The binder covered a largely helical surface of an MmcQ/YjbR family DNA-binding protein from Eubacteriales, where aromatic and other nonpolar side chains lay beside a stretch rich in acidic ones. It was a nanobody of 125 residues, and both chains are numbered here sequentially, not by an antibody scheme. Every structure, and every gain, loss or tie, was computed rather than measured.

Target sequence: MTGRELTGLCLTWPDAYEDYPFGDEWAVLRHRGTHKIFAMVFEREGKLLMNLKCEPMQAEFWRKVHPQVTPGYHMNKTHWNTIDVNGGLEEETLRGMIDHSWELTAPRERRKSR

Starting nanobody: QVQLQESGGGLVQAGGSLRLSCTTSGFNLRNAYLSWFRQAPGEEREFVGAIRWSNGSTDYADSVKGRFTISRDNAKNTFYLQMNSLKTEDTAVYYCAALGYPRRSSTGRPFRLYWGQGTQVTVSS

Co-folded model of the target and the binder:
């Protein structure tokens, strides 16, 4: 999977858009309304990497079961993981991690008042 | 709807054994991880171990390696925690959890940890 393909995958989540606040090296995926970041896509040492937000207990779980998941690079290490995207994770697992990050960072302006 | 139900908790003497069960319903097991966590009074909930449903591979916290074993029964949508050589520090409420998404979800969402209600394990000296 390439960085462009990964960014394209992230854009399939509702209200997602890409931003390049640090130039072309880091793609930042945000919620349109709040502009909160739910994913960062970058390359380092020849690896395609992604930062994703994660509940602390789930983050600990992932780090225990997948060597491809490490504490967030240049992020809060309690709430963020770095994923080696091409390191052997199944796509469904990766999609689940993206979804979790998207949900954690989604706007809570709605109180389910439907 | 997703449900997880623990059973098998109780009182046991140090050095003894106990087997916990967790029955799941409403969950998509194909790519799920099933796990045990525990929480002692006044402490945060901590990881004990996990099993990947599809292939049976397991991972354990260092504090329980060699003493605890997780297994599954695909026919019953049930997985187990076999606890041997129990110590007083193993006293806690044990929770089963499933990491994945509901069976009825067409999008694979919401992807999260789903929790059981917990069962008490007390290890006396």
């Amino acid at each position: 999977m390439t960085g462009r393909e990964l960014t394209g995958l992230c854009l399939t989540w509702p209200d997602a858009y890409e931003d390049y606040p640090f130039g072309d090296e880091w793609a930042v995926l945000r919620h349109r309304g709040t502009h909160k970041i739910f994913a960062m896509v970058f390359e380092r040492e020849g690896k395609l990497l992604m930062n994703l937000k994660c509940e602390p207990m789930q983050a600990e779980f992932w780090r225990k079961v997948h060597p491809q998941v490490t504490p967030g690079y240049h992020m809060n290490k309690t709430h963020w993981n770095t994923i080696d995207v091409n390191g052997g994770l199944e796509e469904e697992t990766l999609r689940g991690m993206i979804d979790h990050s998207w949900e954690l960072t989604a706007p809570r302006e709605r109180r389910k008042s439907r | 709807q997703v449900q997880l139900q623990e059973s098998g908790g109780g009182l046991v003497q140090a050095g003894g054994s106990l087997r916990l069960s967790c029955t799941t319903s409403g969950f998509n097991l194909r790519n799920a991880y099933l796990s045990w966590f525990r929480q002692a009074p006044g402490e945060e909930r901590e990881f004990v171990g996990a099993i990947r449903w599809s292939n049976g591979s397991t991972d354990y916290a260092d504090s329980v390696k060699g003493r605890f074993t997780i297994s599954r029964d695909n026919a019953k949508n049930t997985f187990y925690l076999q606890m041997n050589s129990l110590k007083t520090e193993d006293t806690a409420v044990y929770y089963c959890a499933a990491l994945g998404y509901p069976r009825r979800s067409s999008t694979g969402r919401p992807f999260r940890l789903y929790w059981g209600q917990g069962t008490q394990v007390t290890v006396s000296s």

At the start, the binder's Tyr33 and Leu99 lay against the target's Phe61 and Trp62, framework residues covered its Met57, and Phe111 of the CDR3 loop rested on its Trp62 and Gly96. Polar binder residues met the target's Glu90, Glu92, Asp99 and Glu103. Each round introduced mutations into the best nanobody so far, called the parent sequence.

## Round 1: R52K and R112Y

R52K with R112Y was predicted to be an improvement. In CDR2, lysine kept the salt bridge that arginine had made with the target's Glu90. In CDR3, position 112 traded a salt bridge with the target's Glu103 for packing against Glu55 and His100 and a hydrogen bond to Glu55. Tyrosine's ring and hydroxyl may have suited this polar surface, though neither mutation was tested alone. Both were carried forward.

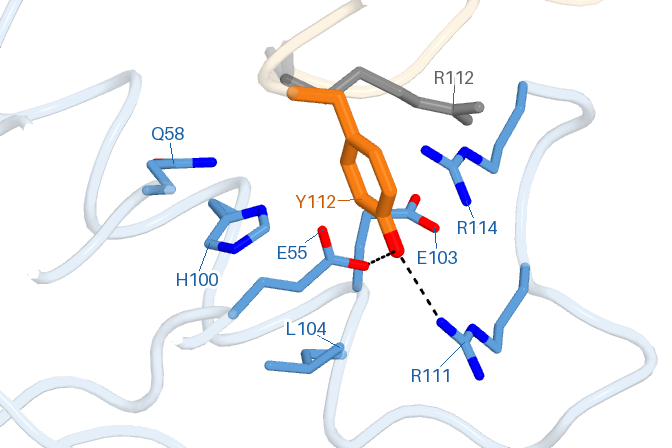
R112Y, with the old side chain in gray, the new one in orange and target residues, including Glu55, His100 and Glu103, in blue. Each close-up shows one of several predicted models, with close polar atoms joined by dashes; the text follows the consensus of the predictions, so the two can differ.

## Round 2: P110S

When P110S was introduced, the prediction was looser binding. Proline had rested against the target's Glu103, whereas serine hydrogen-bonded to both Glu103 and Asp99. Elsewhere, however, the binder's Phe47 and Ala50 left the target's Phe61, so the new polar contacts may not have repaid the lost nonpolar packing. Proline was retained.

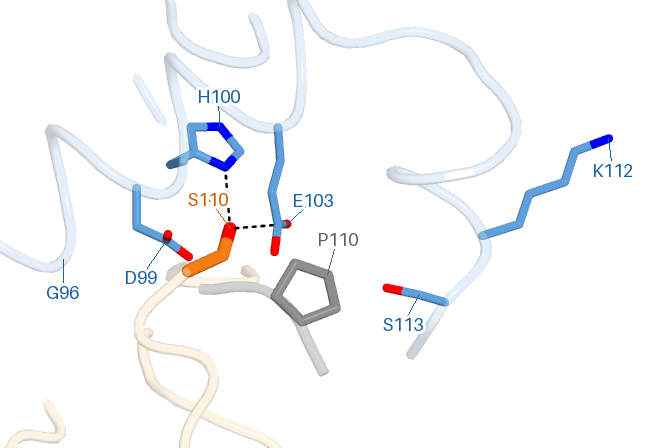
P110S beside the target's Asp99, His100 and Glu103.

## Round 3: Y33N and F111W

Versus the parent sequence, Y33N with F111W was predicted to bind far worse. The variant could not be placed reliably on the target, leaving its contacts unknown. Tyr33, in CDR1, had touched the target's Phe61, Trp62, Val65 and His66 and hydrogen-bonded to His66. A small asparagine could hardly fill that space, but either mutation might have caused the loss, and both were dropped.

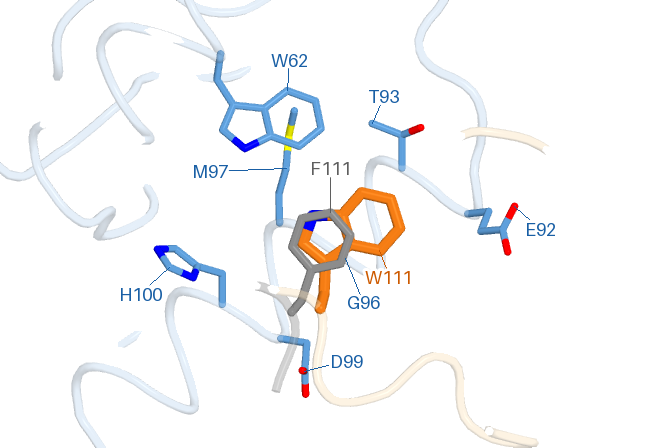
F111W with the target's Trp62, Thr93, Gly96 and His100.

## Round 4: F111W

In the F111W variant, the modelled association with the target was far weaker than in the parent sequence. Like phenylalanine, tryptophan lay on the target's Trp62 and Gly96, with its backbone bonded to His100. Nearby, the binder's Tyr101 lost a hydrogen bond to the target's Asp99, and Tyr112 stopped packing against the target's Glu55. The larger ring perhaps strained this version of the loop, and it was not kept.

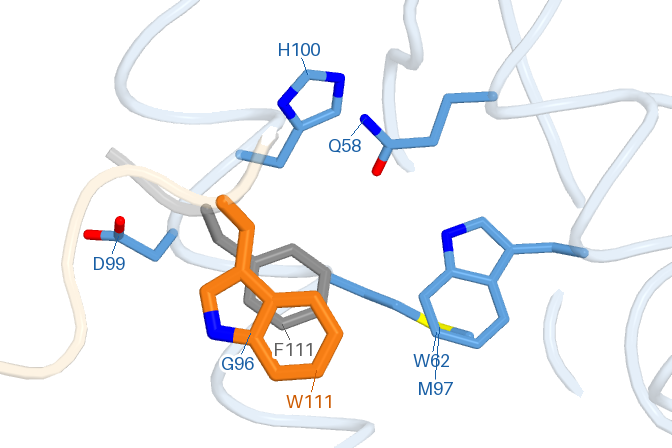
F111W among the target's Gln58, Trp62, Gly96 and His100.

## Round 5: S106P, T107P and F111W

S106P, T107P and F111W together were computed to be a large setback. Positions 106 and 107 of CDR3 had no lasting contact with the target before or after. Trp111 touched the target's Trp62 and Thr93 but lacked phenylalanine's contacts with Gly96 and His100. Prolines restrict a backbone, and these apparently did not help the loop accommodate tryptophan. The parent sequence stood.

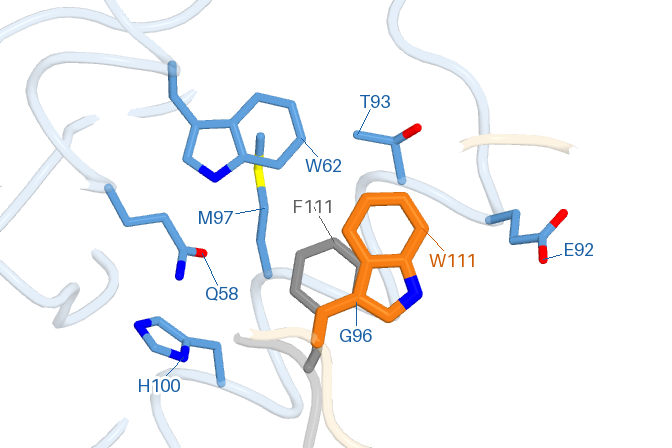
F111W near the target's Trp62, Thr93 and Gly96.

## Round 6: Y101R

Introducing Y101R loosened the predicted binding. Tyrosine at this CDR3 position had packed against and hydrogen-bonded to the target's Asp99, while arginine paired with Glu92 instead. The charges matched, but the binder's Phe47 and Ala50 lost touch with the target's Phe61, suggesting a poorer overall fit. The mutation was discarded.

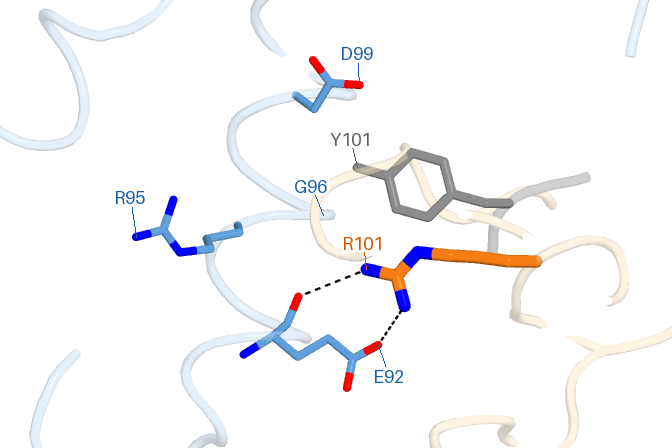
Y101R with the target's Glu92, Arg95, Gly96 and Asp99.

## Round 7: Y33F, R109Y and L113F

Against the parent sequence, the combination of Y33F, R109Y and L113F was expected to bind worse. Lacking a hydroxyl, Phe33 kept its aromatic packing but lost the hydrogen bond to the target's His66. Tyr109 gave up arginine's hold on the target's Arg114, and Phe113 touched the target's Gln58 and Phe61 where leucine had touched Met57 and Gln58. The lost hydrogen bonds were a plausible cause, and none of the mutations was kept.

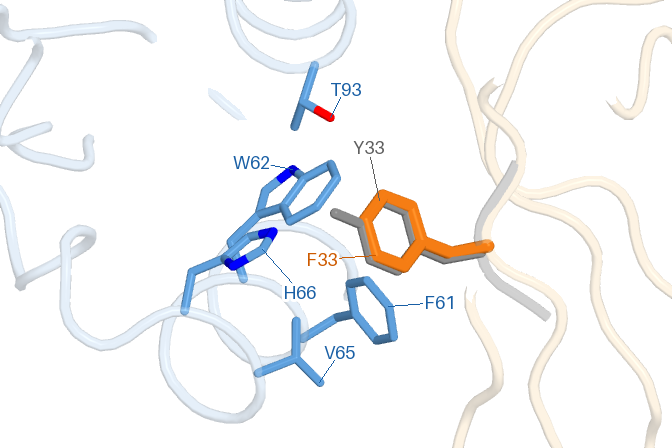
Y33F beside the target's Phe61, Trp62, Val65 and His66.

## Round 8: Y101L, P102R and F111W

With Y101L, P102R and F111W, the computed hold on the target was stronger than in the parent sequence. The binder shifted its pose. Leu101 packed against the target's Glu92 in place of tyrosine's contact with Asp99, and Arg102 found no steady partner. Trp111 now lay against the target's Trp62, Thr93, Gly96 and Met97, hydrogen-bonded to the backbone of Thr93, and used its own backbone to bond with Gln58, Gly96 and His100.

Tryptophan offers a broader ring than phenylalanine, plus a hydrogen-bond donor. Since F111W alone had fared badly, the changes at 101 and 102 may have let the loop exploit those features. All three mutations entered the parent sequence.

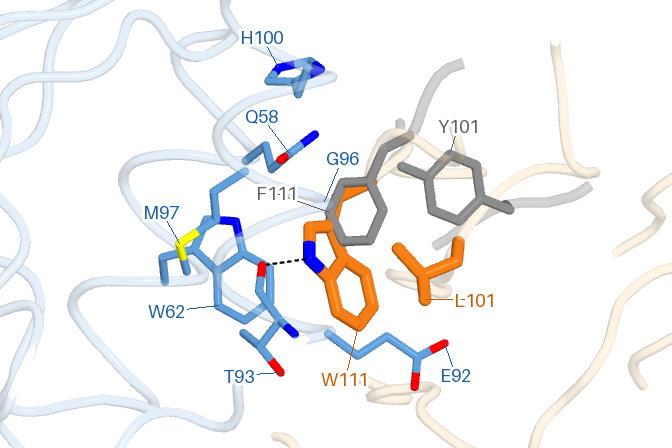
F111W and Y101L with the target's Trp62, Glu92, Thr93, Gly96 and Met97.

## Round 9: N55S, L101R and Y112R

N55S, L101R and Y112R amounted to a large predicted setback. Position 55 in CDR2 stayed off the target, and position 112 merely grazed it with either side chain. Arg101 replaced leucine's packing with a salt bridge to the target's Glu92, while the binder's Arg30 lost its own bridge to that glutamate. The arginines may have competed, although the blame could not be divided among the mutations. All were dropped.

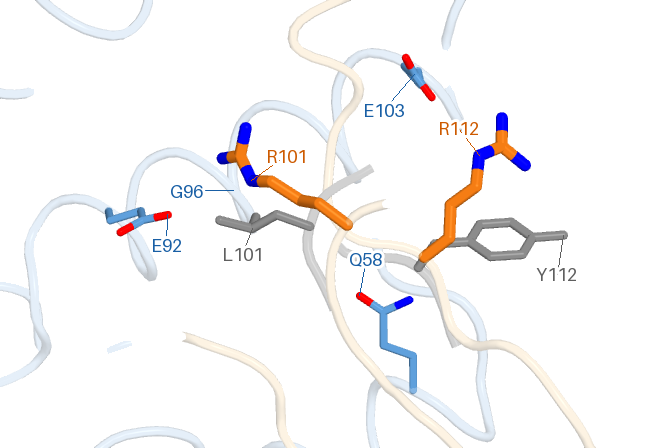
L101R and Y112R with the target's Gln58, Glu92 and Glu103.

## Round 10: N31D, Y33V and W111Q

Once N31D, Y33V and W111Q were introduced, the modelled binding was far looser. No dependable arrangement of the complex emerged. Asn31 had hydrogen-bonded to the target's Glu92, which could repel an aspartate, and the other mutations removed large rings that had rested on the target's Trp62. Any of these could have contributed, and the parent sequence was unchanged.

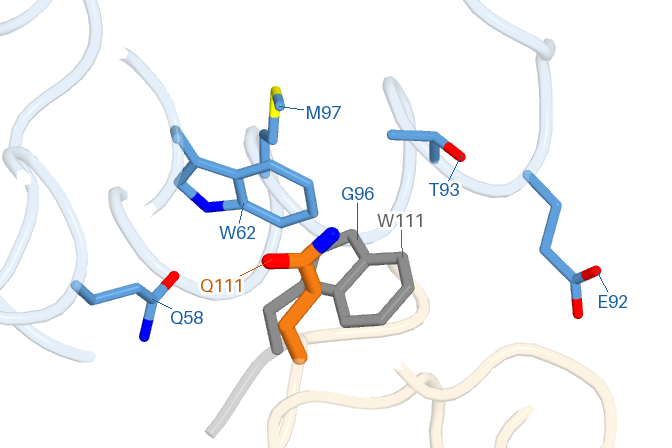
W111Q, laid onto the earlier design's pose, with the target's Trp62, Thr93, Gly96 and Met97.

## Round 11: T107P, P110S and W111F

Compared with the parent sequence, the variant carrying T107P, P110S and W111F was predicted to bind worse. Pro107 lost threonine's hydrogen bond to the target's Asp99 and its packing on Trp102. Phe111 neither reached the target's Met97 nor bonded to the backbone of Thr93. These losses seemingly outweighed a new hydrogen bond from Ser110 to the backbone of the target's His100, and the set was rejected.

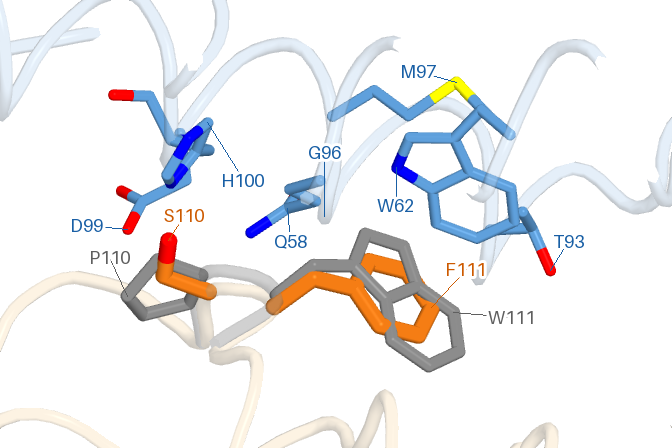
W111F and P110S with the target's Thr93, Met97, Asp99 and His100.

## Round 12: Y33H, L99F and T107S

In the variant with Y33H, L99F and T107S, the expected association was far weaker than in the parent sequence. Its placement was too uncertain for contacts to explain the result. The binder's Tyr33 and Leu99 had both lain on the target's Phe61 and Trp62, so reshaping them together may have spoiled a close fit, while Thr107 had bonded to the target's Asp99. Nothing was carried forward.

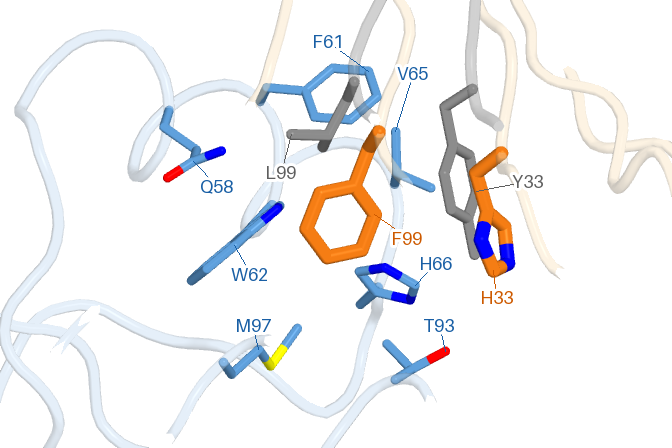
L99F and Y33H with the target's Gln58, Phe61, Trp62 and His66.

## Round 13: P110S

P110S was computed to be an improvement. Proline had packed against the target's Asp99 and His100; serine stayed on Asp99 and hydrogen-bonded to the backbone of His100. The binder's Thr107 released the target's Asp99 and Trp102, and Arg104 took over, forming a salt bridge with Asp99 and lying along Trp102 and Glu103. The same mutation had lost ground in round 2, so serine's greater flexibility probably paid only in the loop as altered in round 8. It joined the parent sequence.

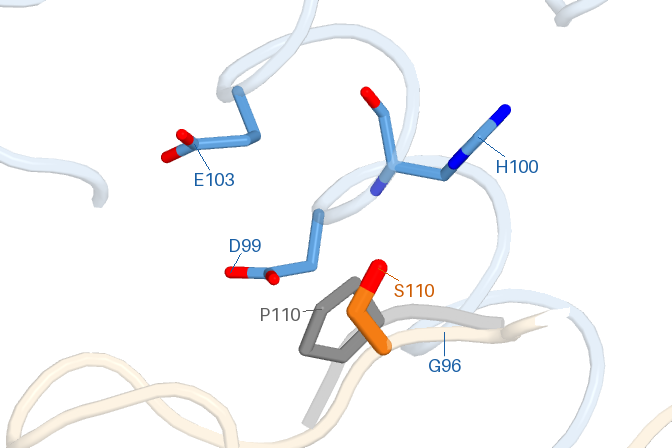
P110S beside the target's Gly96, Asp99, His100 and Glu103.

## Round 14: N55T, G100A and R103Q

Adding N55T, G100A and R103Q gave tighter predicted binding. None of these positions, one in CDR2 and two in CDR3, touched the target consistently before or after, and the binder's Arg104 lost a salt bridge with the target's Glu103. The contacts therefore did not explain the gain, though replacing a flexible glycine might have steadied the loop. All three were kept.

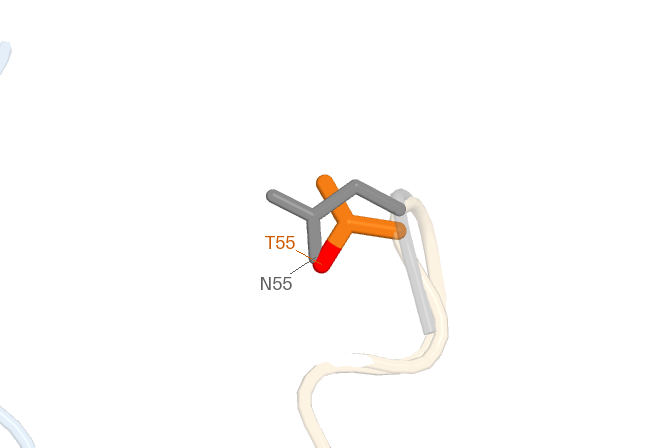
N55T, with no target residue close enough to be drawn.

## Round 15: W111N

Relative to the parent sequence, W111N was modelled as binding far worse. Asparagine still touched the target's Trp62 and Gly96 and hydrogen-bonded to the backbones of Thr93 and Gly96, but it lost tryptophan's packing against Thr93 and Met97. This single mutation suggested that hydrogen bonds could not substitute for a broad nonpolar surface here. Tryptophan stayed.

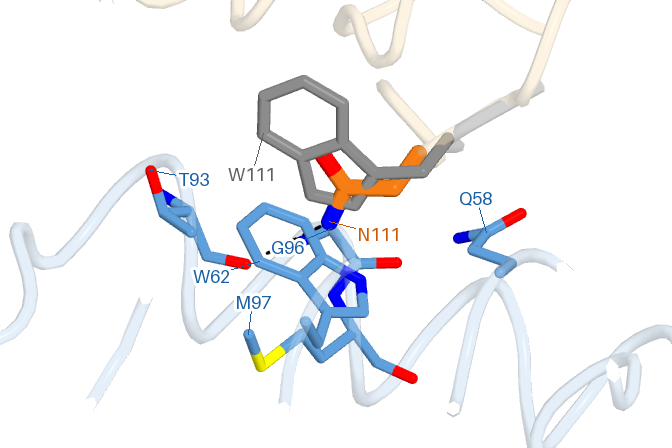
W111N among the target's Gln58, Trp62, Thr93, Gly96 and Met97.

## Round 16: D59L

In the D59L variant, the predicted association was about as strong as in the parent sequence. Aspartate and leucine at this CDR2 position both rested on the target's Val65. Leucine was the closer chemical match for valine, but it reached no new partner, and the contact appeared to tolerate either residue. Aspartate was retained.

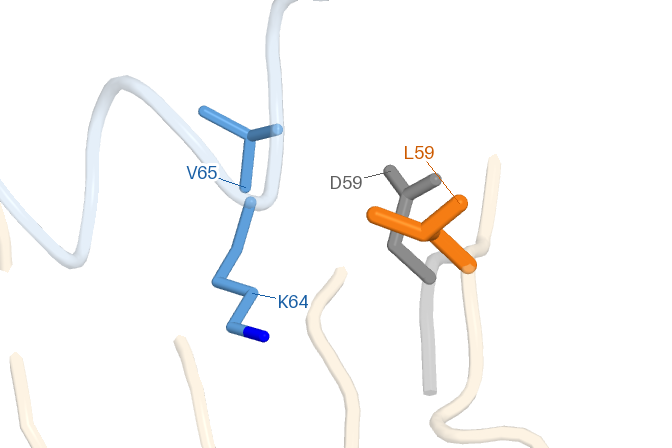
D59L beside the target's Lys64 and Val65.

## Round 17: L101R

L101R was predicted to be a large setback. Where leucine had packed against the target's Glu92, arginine formed a salt bridge with it and a hydrogen bond to its backbone. Meanwhile, the binder's Arg104 lost its packing and salt bridge with the target's Asp99. As in rounds 6 and 9, pairing Arg101 with that glutamate seemed to come at the expense of contacts elsewhere, and leucine remained.

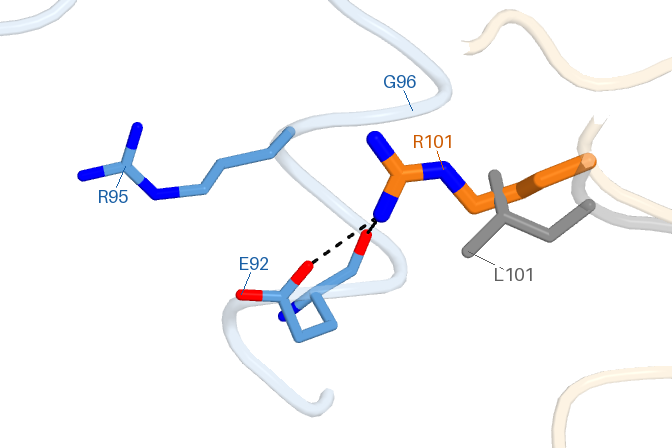
L101R with the target's Glu92, Arg95 and Gly96.

## Round 18: D59S and L99Y

With D59S and L99Y introduced, the computed binding was looser. Ser59 kept aspartate's contact with the target's Val65, but Tyr99 held only the target's Gln58 and Phe61, losing leucine's contact with Trp62. The framework's Phe37 and Arg45 also came away from the target's Met57. The bulkier tyrosine may have wedged the surfaces apart, although it was not tested alone. Neither mutation was adopted.

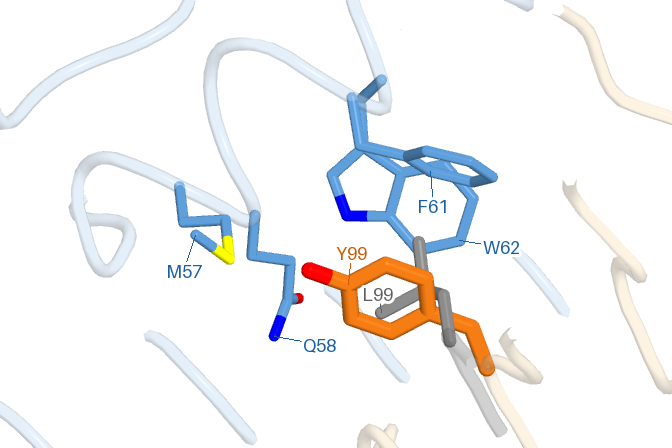
L99Y with the target's Met57, Gln58, Phe61 and Trp62.

## Round 19: R30E, Y33T and R109Y

Versus the parent sequence, R30E with Y33T and R109Y was expected to bind worse. Position 30 had no stable target contact with either charge. Thr33 still touched the target's Phe61 and Val65 but no longer reached Trp62 or His66. Tyr109 only brushed the surface, whereas arginine had formed a salt bridge with the target's Glu92. Both losses plausibly mattered, and the parent sequence stood.

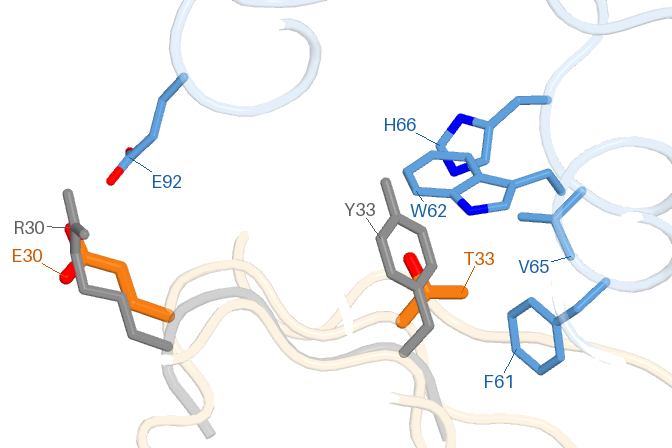
Y33T and R30E with the target's Phe61, Trp62, His66 and Glu92.

## The final design and the target's preferences

The best design was the parent sequence established in round 14, which was predicted to bind far better than the starting nanobody. It carried R52K, N55T, G100A, Y101L, P102R, R103Q, P110S, F111W and R112Y.

Final sequence: QVQLQESGGGLVQAGGSLRLSCTTSGFNLRNAYLSWFRQAPGEEREFVGAIKWSTGSTDYADSVKGRFTISRDNAKNTFYLQMNSLKTEDTAVYYCAALALRQRSSTGRSWYLYWGQGTQVTVSS

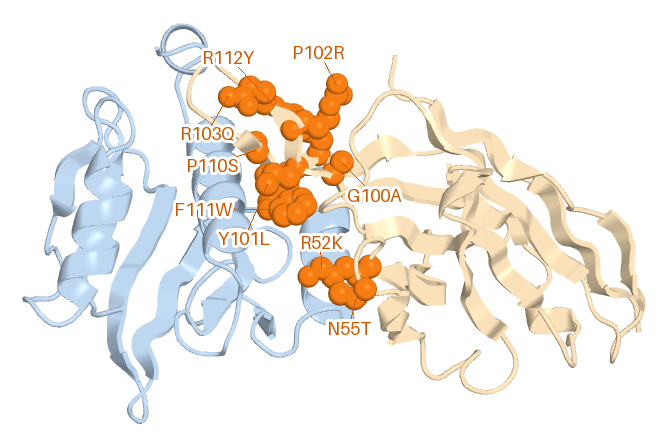
The final complex, with the target in pale blue, the binder in pale orange and the side chains that differ from the start as orange spheres.

The predictions favored close nonpolar coverage of the target's Met57, Phe61 and Trp62. On the binder, this meant tyrosine at 33, with its hydroxyl available to the target's His66, leucines at 99 and 113, and the framework's Phe37, Arg45 and Trp115. Position 111 did best with an aromatic ring, and tryptophan, which extended to the target's Thr93 and Met97, was favored only alongside Leu101 and Arg102.

Along the acidic stretch, the favored design paired the binder's Lys52, Arg109 and Arg104 with the target's Glu90, Glu92 and Asp99, respectively, and Ser110 helped once the surrounding loop had changed. Binder position 59 appeared tolerant. The predictions argued against arginine at 101 despite its salt bridge, against small polar residues at 111 and, on the evidence of combined mutations only, against replacing Tyr33 or enlarging Leu99.